Biochemist: The target is a glyoxalase from Cyclobacterium.

Target sequence: MYPGSMVCLFMNKNLEASRPILPNLAFPKGMSKEESFQNSVIRPVIKMLHDLLAVHFKHYMATKKLEFSQLSEKEKTNFIESSFNKDMAFRSEIRGLVIGHFSTEEFLLYATMQRGINKRINTILKERISSNRQNFVE

Starting minibinder: DNLSLDELDEQAVKELIQLIAEKRRIYAKQANGEPVSDEDMERAQEARARVMKAFAKVKAKQAELEAAQ

Backbone model:
Amino acid sequence: MYPGSMVCLFMNKNLEASRPILPNLAFPKGMSKEESFQNSVIRPVIKMLHDLLAVHFKHYMATKKLEFSQLSEKEKTNFIESSFNKDMAFRSEIRGLVIGHFSTEEFLLYATMQRGINKRINTILKERISSNRQNFVE
Amino acid sequence: DNLSLDELDEQAVKELIQLIAEKRRIYAKQANGEPVSDEDMERAQEARARVMKAFAKVKAKQAELEAAQ
């Protein structure tokens, strides 16, 4: 009906189309609404954003004047924990990267469960950064 | 209906999952160079409408609970 308009609008939707295949599209018995949202939206978005999250965290370390490769393994762990537990500006910024890739409908439902979902986003982001430390040496 | 806030949120998430699936079918056709039919668009719009209706029920329940406090 509107070929030119559809093409323009679709340029911004390519990222939603790039999300990985969801491991569980069903709503299994005993899975909470937050877990279902996590598995259907949060984990695919974070996996899609892996490279961006790595570059973002590397930049963040540079703003703190830290050479991550110069830190001991204990110092690396402590810095990651402190960043996710105590740096409110960092937490808001990195969460914004994730939420910014939600569709309108995803954001509306997120807002009804915001506190619980924010906690899940923080946990998953910390796990991903912690598990992929090698991405920050270069 | 007399569903709890948790049950209404749960229903809204189920409708959201269906909308995601409908959008993925459309995106897959576009990636393969296949035309998206009017029926494809209708299914996606209907799924979106169900999400918005489910969301409206959540908002109405929240308002009801706040008024009861």
């Amino acid at each position: 009906m509107y070929p030119g308009s559809m093409v323009c609008l679709f340029m911004n939707k390519n990222l939603e189309a790039s999300r990985p295949i969801l491991p569980n599209l069903a709503f299994p018995k005993g899975m909470s609404k937050e877990e279902s949202f996590q598995n259907s939206v949060i984990r695919p978005v974070i996996k899609m954003l892996h490279d961006l999250l790595a570059v973002h965290f590397k930049h963040y370390m540079a703003t703190k004047k830290l050479e991550f490769s110069q830190l001991s393994e204990k110092e690396k762990t402590n810095f990651i924990e402190s960043s996710f537990n105590k740096d409110m500006a960092f937490r808001s910024e990195i969460r914004g990267l994730v939420i910014g890739h939600f569709s309108t409908e995803e954001f509306l439902l997120y807002a009804t469960m915001q506190r619980g979902i924010n906690k899940r986003i923080n946990t998953i982001l910390k796990e991903r950064i912690s598990s992929n430390r090698q991405n920050f040496v270069e | 209906d007399n569903l709890s806030l948790d049950e209404l949120d749960e229903q809204a998430v189920k409708e959201l999952i269906q909308l995601i699936a409908e959008k993925r079918r459309i995106y897959a056709k576009q990636a393969n160079g296949e035309p998206v039919s009017d029926e494809d668009m209708e299914r996606a719009q209907e799924a979106r409408a169900r999400v918005m209706k489910a969301f409206a029920k959540v908002k109405a329940k929240q308002a009801e609970l706040e008024a009861a406090q």

Structural biologist: All structures and binding effects here are computed predictions, not measurements.

Biochemist: Would L16K be preferred over the starting design for engaging the target?

Structural biologist: No, the starting design is predicted to bind far better. Binder Leu16, on helix 1, rests against target Phe37, Glu105 and Glu106, and with lysine no reliable pose emerges. Despite the nearby glutamates, this spot probably needs a hydrophobic side chain against the aromatic ring.

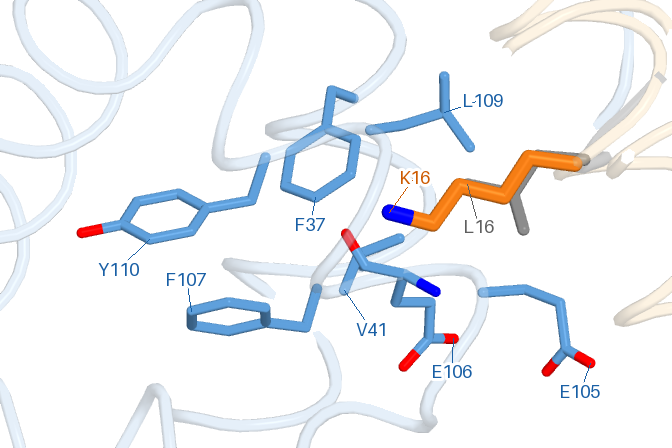
L16K overlaid on the starting pose, with the old side chain gray, the new one orange and target residues, including Phe37, Glu105 and Glu106, blue. Throughout, dashed lines are the polar contacts of just the one model drawn; the description keeps to bonds found in a majority of the models.

Biochemist: What is the effect of R24G on binding?

Structural biologist: Strongly negative, in the prediction. Binder Arg24, on helix 1, hydrogen-bonds to the backbone of target Pro20, and the glycine design cannot be placed with confidence. Glycine removes that side chain and may also loosen the helix.

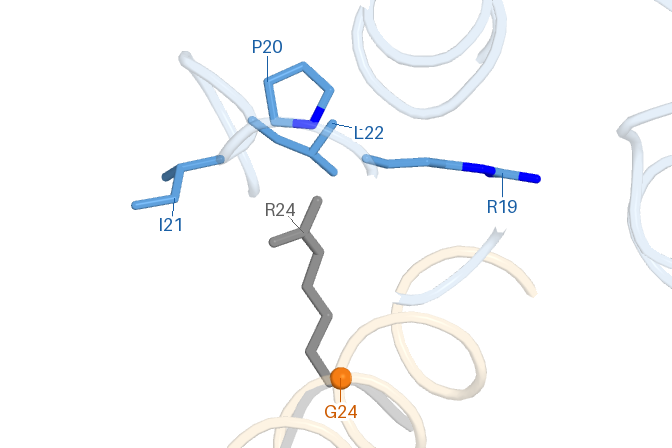
R24G overlaid on the starting pose, near target Arg19, Pro20 and Ile21.

Biochemist: How would K14F change the interaction?

Structural biologist: It is expected to weaken it. Binder Lys14, on helix 1, has no stable contact with the target, yet phenylalanine leaves the pose uncertain. The contacts do not explain this.

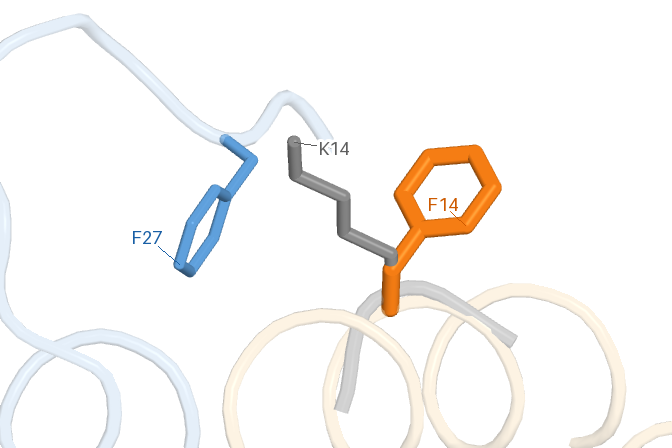
K14F overlaid on the starting pose, with target Phe27.

Biochemist: Does binding go down after L19W?

Structural biologist: Yes, predicted binding falls sharply. Binder Leu19, on helix 1, lies against target Glu105, and the tryptophan design finds no convincing pose. The indole may be too large for that space.

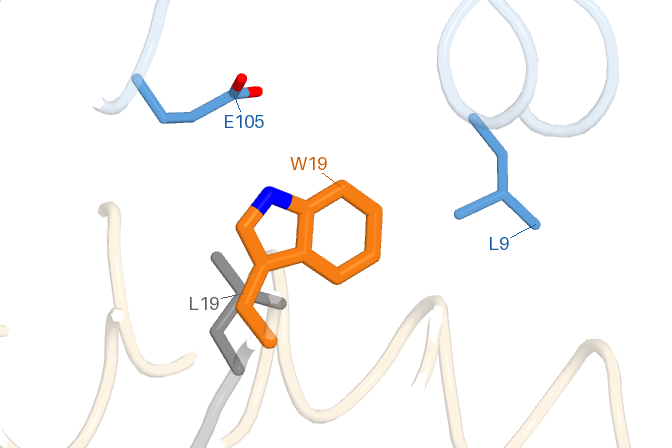
L19W with target Leu9 and Glu105.

Biochemist: Predict the consequence of K23R for target engagement.

Structural biologist: Much stronger engagement is predicted, so this design becomes the parent for further mutations. On helix 1, binder Lys23 forms salt bridges with target Glu16 and Glu105, while Arg23 here pairs only with Glu105. No added contact explains the gain, though the broad guanidinium group may meet a carboxylate with better geometry.

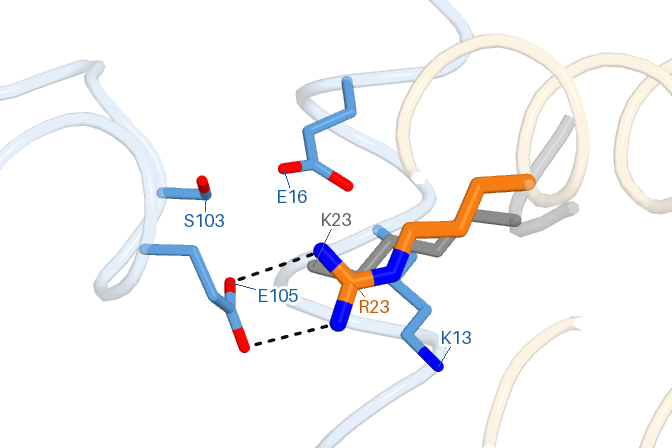
K23R with target Lys13, Glu16, Ser103 and Glu105.

Biochemist: Does K14Y leave binding better or worse than in the parent?

Structural biologist: Far worse, by prediction. Binder Lys14 still has no lasting partner on the target, and tyrosine gives no dependable pose. Since both aromatics lose, lysine may help the binder's own helix or surface charge.

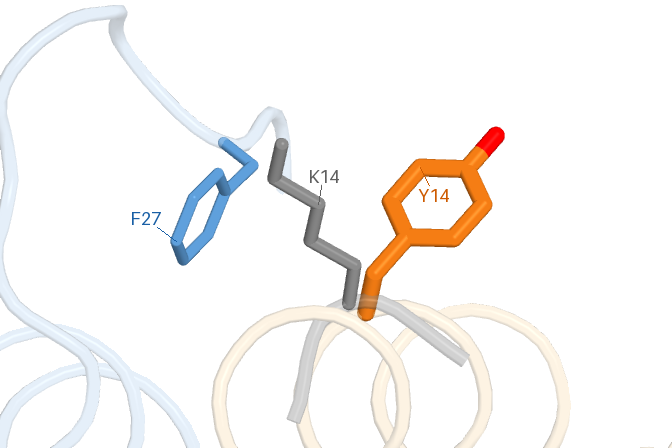
K14Y with target Phe27.

Biochemist: Would D9Q be preferred over the parent?

Structural biologist: Yes, it is predicted to bind better, and it is carried forward. Binder Asp9, on helix 1, touches target Lys33 and hydrogen-bonds to target Thr112. Gln9 stays against Lys33 and hydrogen-bonds to both it and the Thr112 backbone, plausibly because the longer amide can both accept and donate. Binder Val13 also gains contact with target Ser36, and binder Gln62 gains a hydrogen bond to that same threonine's backbone.

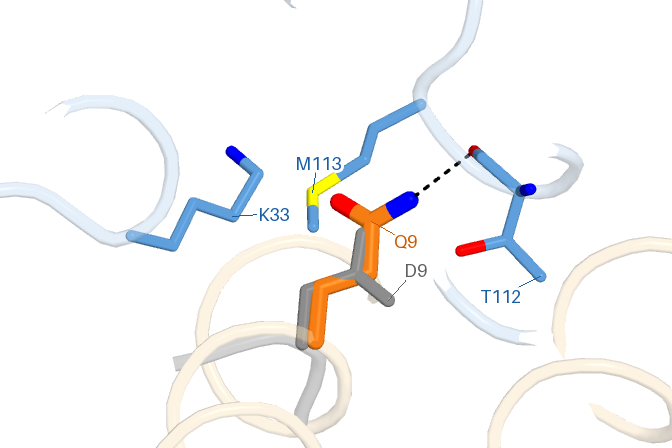
D9Q with target Lys33, Thr112 and Met113.

Biochemist: What effect does Q9H have on binding?

Structural biologist: A strongly negative one, as modelled. The binder adopts a different pose, in which its residue 9 leaves target Lys33 and Thr112 for target Val55, His56 and His59, hydrogen-bonding to His56. The rigid imidazole may be unable to reproduce glutamine's bridge.

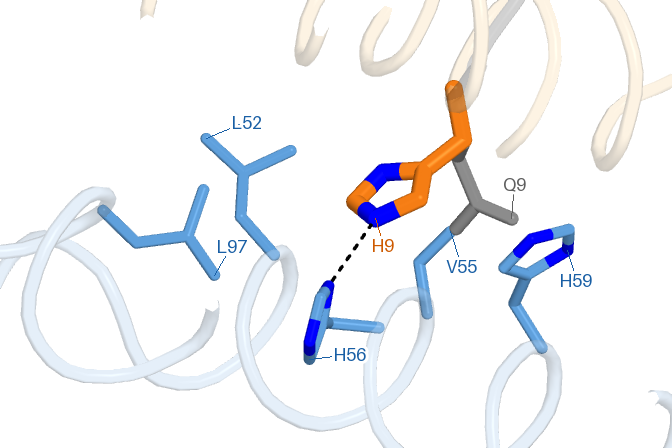
Q9H with the parent overlaid on the new pose, near target Val55, His56 and His59.

Biochemist: How would V13Y alter the interaction?

Structural biologist: It is predicted to weaken it greatly. Binder Val13, on helix 1, nestles among target Ser36, Phe37 and Met113, whereas the tyrosine design has no trustworthy pose. A site that suits a small hydrophobic group probably cannot hold a phenol ring.

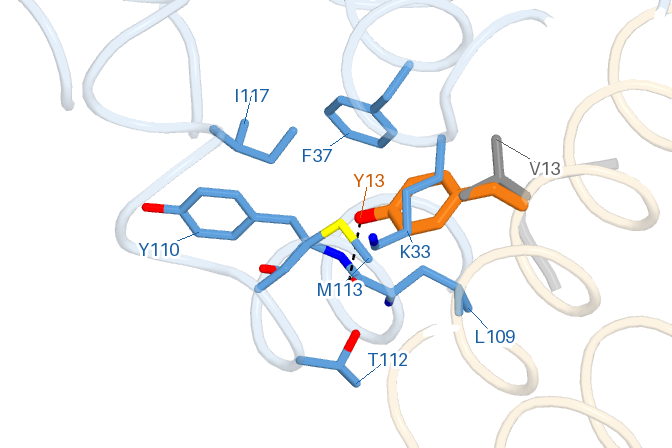
V13Y with target Lys33, Phe37, Leu109 and Met113.

Biochemist: Does binding drop with L16P?

Structural biologist: Yes, computed binding drops steeply. Binder Leu16 sits against target Phe37, Glu105 and Glu106, and proline leaves the complex poorly defined. It lacks leucine's reach and a backbone NH, so it likely harms both the packing and helix 1.

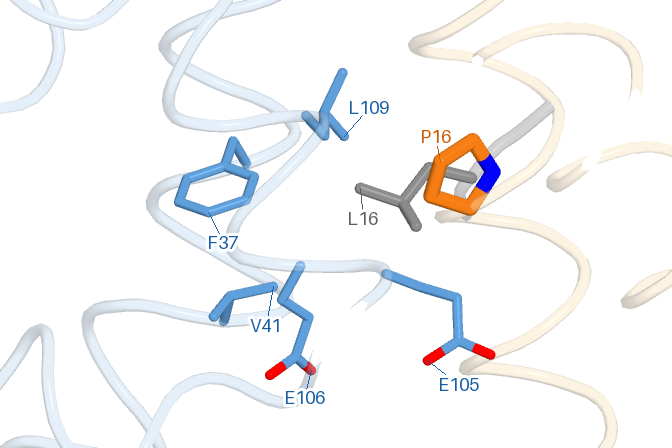
L16P with target Phe37, Glu105 and Glu106.

Biochemist: What do you predict for engagement with I20E?

Structural biologist: Much weaker engagement is expected. Binder Ile20, on helix 1, only grazes target Glu16, Ser40, Val41 and Glu106. Glu20 settles against target Glu16, and the pose shifts. Binder Asp6, Gln9 and Arg24 gain contacts, but binder Val13, Arg24 and Phe55 lose their packing against target Met113, Ile21 and Leu109, respectively. Repulsion from the two target glutamates is a plausible cause.

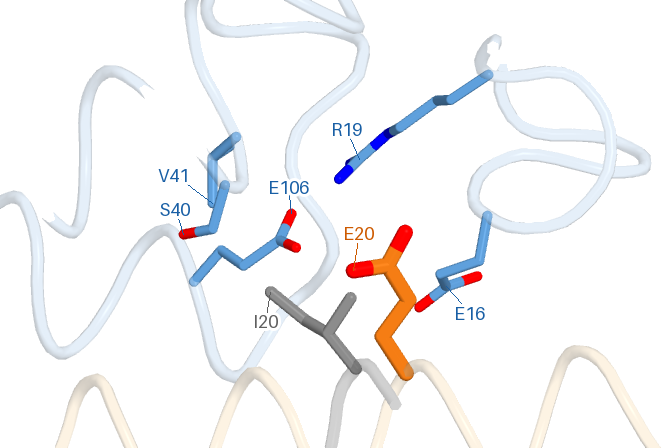
I20E with target Glu16, Ser40, Val41 and Glu106.

Biochemist: Is binding better or worse with Q45A?

Structural biologist: Neither; predicted binding is about equal, and the parent stays. Binder Gln45, on helix 2, just brushes target Ser5, and alanine makes no persistent contact. That marginal touch seems to contribute little.

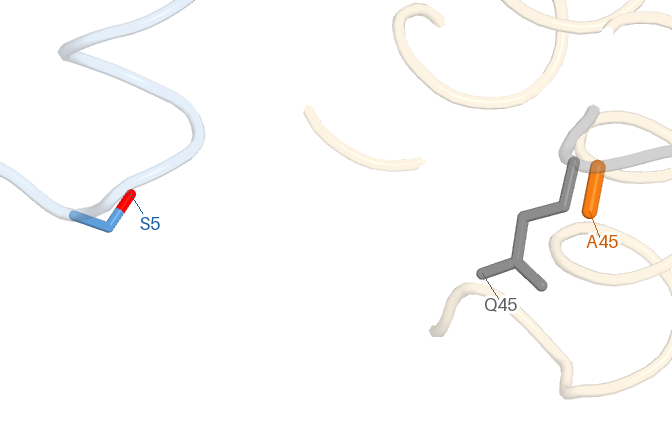
Q45A with target Ser5.

Biochemist: Would R23F be favored over the parent?

Structural biologist: No, the parent is predicted to bind far better. Binder Arg23 forms a salt bridge with target Glu105, which phenylalanine cannot do, and no clear pose results. This acidic patch appears to need a positive partner.

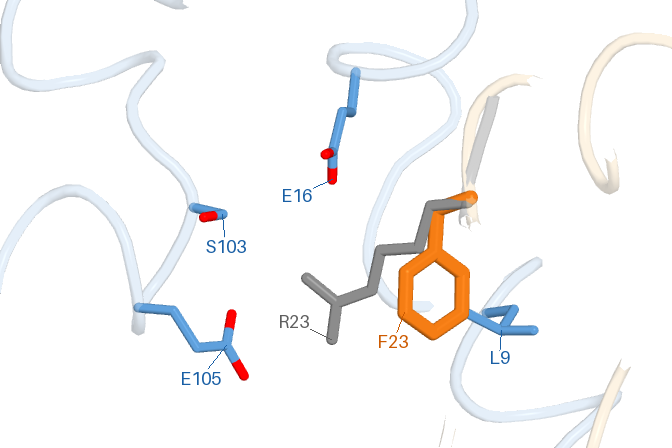
R23F overlaid on the parent's pose, near target Glu16, Ser103 and Glu105.

Biochemist: Briefly, what is the effect of Y27R?

Structural biologist: Neutral, in the prediction, so it is not kept. Binder Tyr27, on helix 1, lies against target Glu16 and Ala17 and hydrogen-bonds to the glutamate. Arginine touches both in a shifted pose without that bond, suggesting that the bond is dispensable.

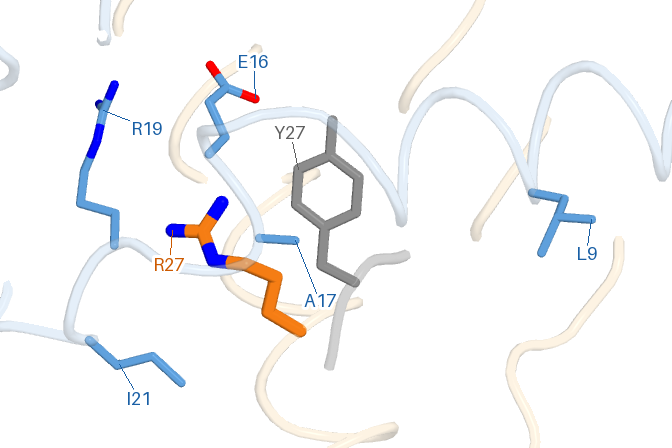
Y27R with target Glu16, Ala17 and Arg19.

Biochemist: How would R23Y affect the interaction?

Structural biologist: It is expected to weaken it severely. The salt bridge from binder Arg23 to target Glu105 is removed, and the binder's placement becomes unreliable. A hydroxyl on the ring apparently cannot stand in for the charge.

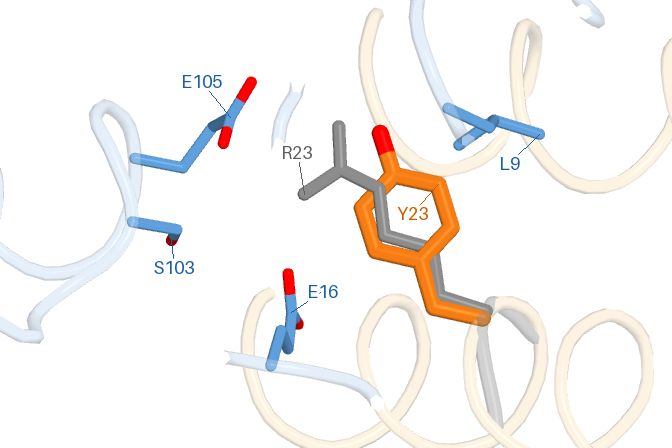
R23Y overlaid on the parent's pose, near target Glu16, Ser103 and Glu105.

Biochemist: After F55I, does binding go down?

Structural biologist: No, predicted binding goes up, and this becomes the parent. On helix 2, binder Phe55 contacts target Leu108, Leu109 and Thr112, while Ile55 keeps just the leucines. Binder Val13 trades target Met113 for Leu109, and binder Gln62 now rests against target Thr112. The smaller hydrophobic side chain may let both helices seat more snugly.

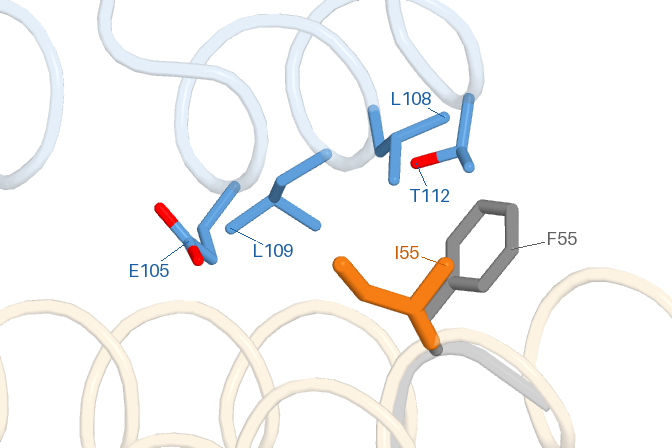
F55I with target Leu108, Leu109 and Thr112.

Biochemist: Predict what R24Y does to engagement.

Structural biologist: Modelled engagement is much weaker. In this parent, binder Arg24 only skims the target loop at Arg19, Pro20 and Ile21, yet tyrosine yields no credible pose. Such light contacts hardly explain the loss, but with glycine also losing, arginine's charge or flexible reach may matter.

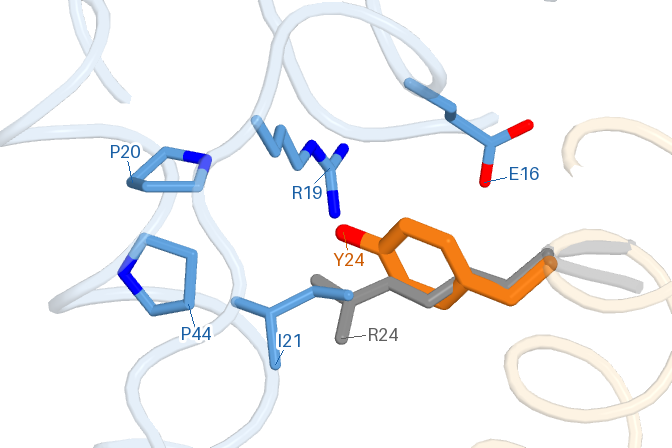
R24Y overlaid on the parent's pose, near target Arg19, Pro20 and Ile21.

Biochemist: Tell me whether Q62N binds better or worse than the parent.

Structural biologist: Neither; computed binding is about the same, so glutamine stays. Binder Gln62, on helix 2, leans on target Thr112 and hydrogen-bonds to its backbone, while the shorter asparagine scarcely reaches it. Those contacts therefore seem optional, and are unlikely to explain the gains from D9Q and F55I.

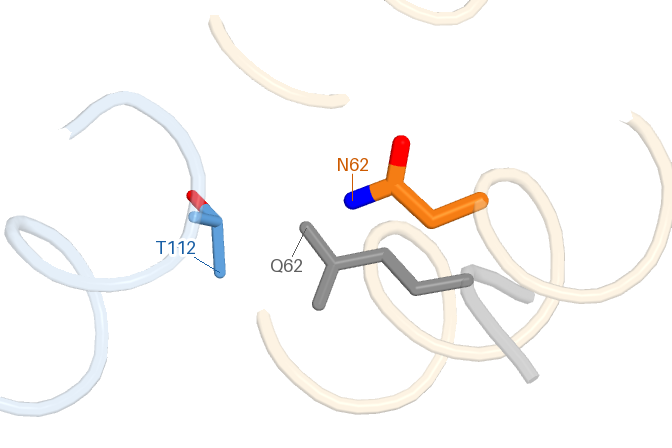
Q62N with target Thr112.

Biochemist: Would Y27W be preferred over the parent?

Structural biologist: No; neither is predicted to bind better, and the parent is retained. Tryptophan covers target Glu16 and Ala17 as binder Tyr27 does, without the hydrogen bond to the glutamate. As with arginine, another large side chain seems to serve equally well.

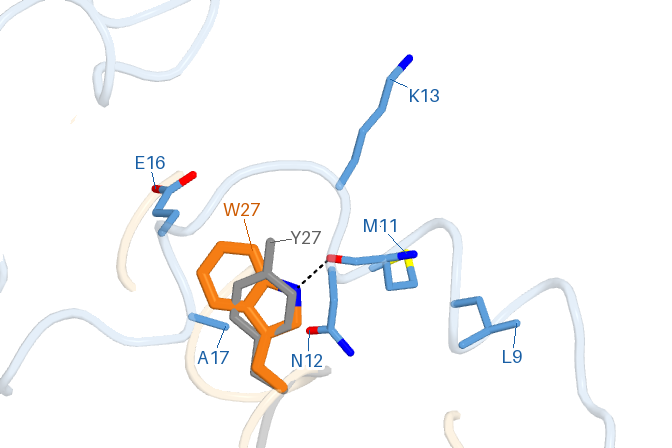
Y27W with target Lys13, Glu16 and Ala17.

Biochemist: Which design ranks best overall?

Structural biologist: D9Q+K23R+F55I, which is predicted to bind far better than the start, with a confidently modelled interface.

Its sequence is: DNLSLDELQEQAVKELIQLIAERRRIYAKQANGEPVSDEDMERAQEARARVMKAIAKVKAKQAELEAAQ

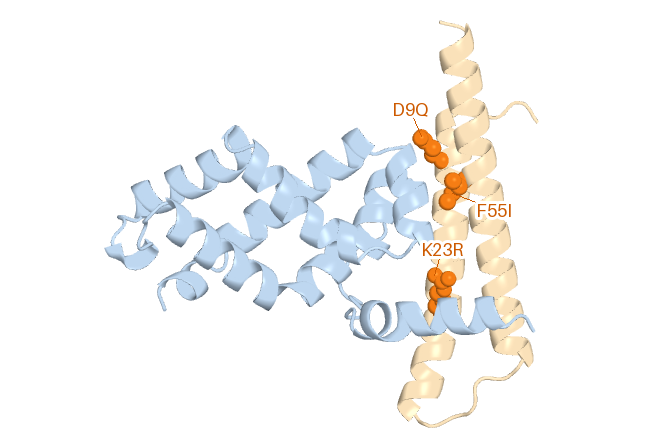
The whole complex, with the target pale blue, the binder pale orange and the D9Q+K23R+F55I side chains as orange spheres.

Biochemist: What does this target want from a binder?

Structural biologist: The predictions favor a core of modestly sized aliphatic side chains. In the best design, binder Val13 meets target Ser36 and Leu109, binder Leu16 meets target Phe37, Glu105, Glu106 and Leu109, and binder Leu19 lies along target Glu105. At binder position 55, isoleucine is preferred to phenylalanine against target Leu108 and Leu109.

Around that core, they favor arginine at binder position 23, which bridges target Glu16 and Glu105 in the final complex, and glutamine at position 9, between target Lys33 and the Thr112 backbone. Binder Asp6 and Arg48 add salt bridges to target Lys33 and Glu105, respectively, though no mutation tests them. Binder Lys14 and Arg24 are best kept despite little direct contact, while positions 27, 45 and 62 tolerate the replacements tried.

On the binder, the predictions disfavor aromatic rings at 13, 14, 19, 23 and 24, histidine at 9, lysine or proline at 16, glycine at 24, and a negative charge at 20 beside the target's glutamates.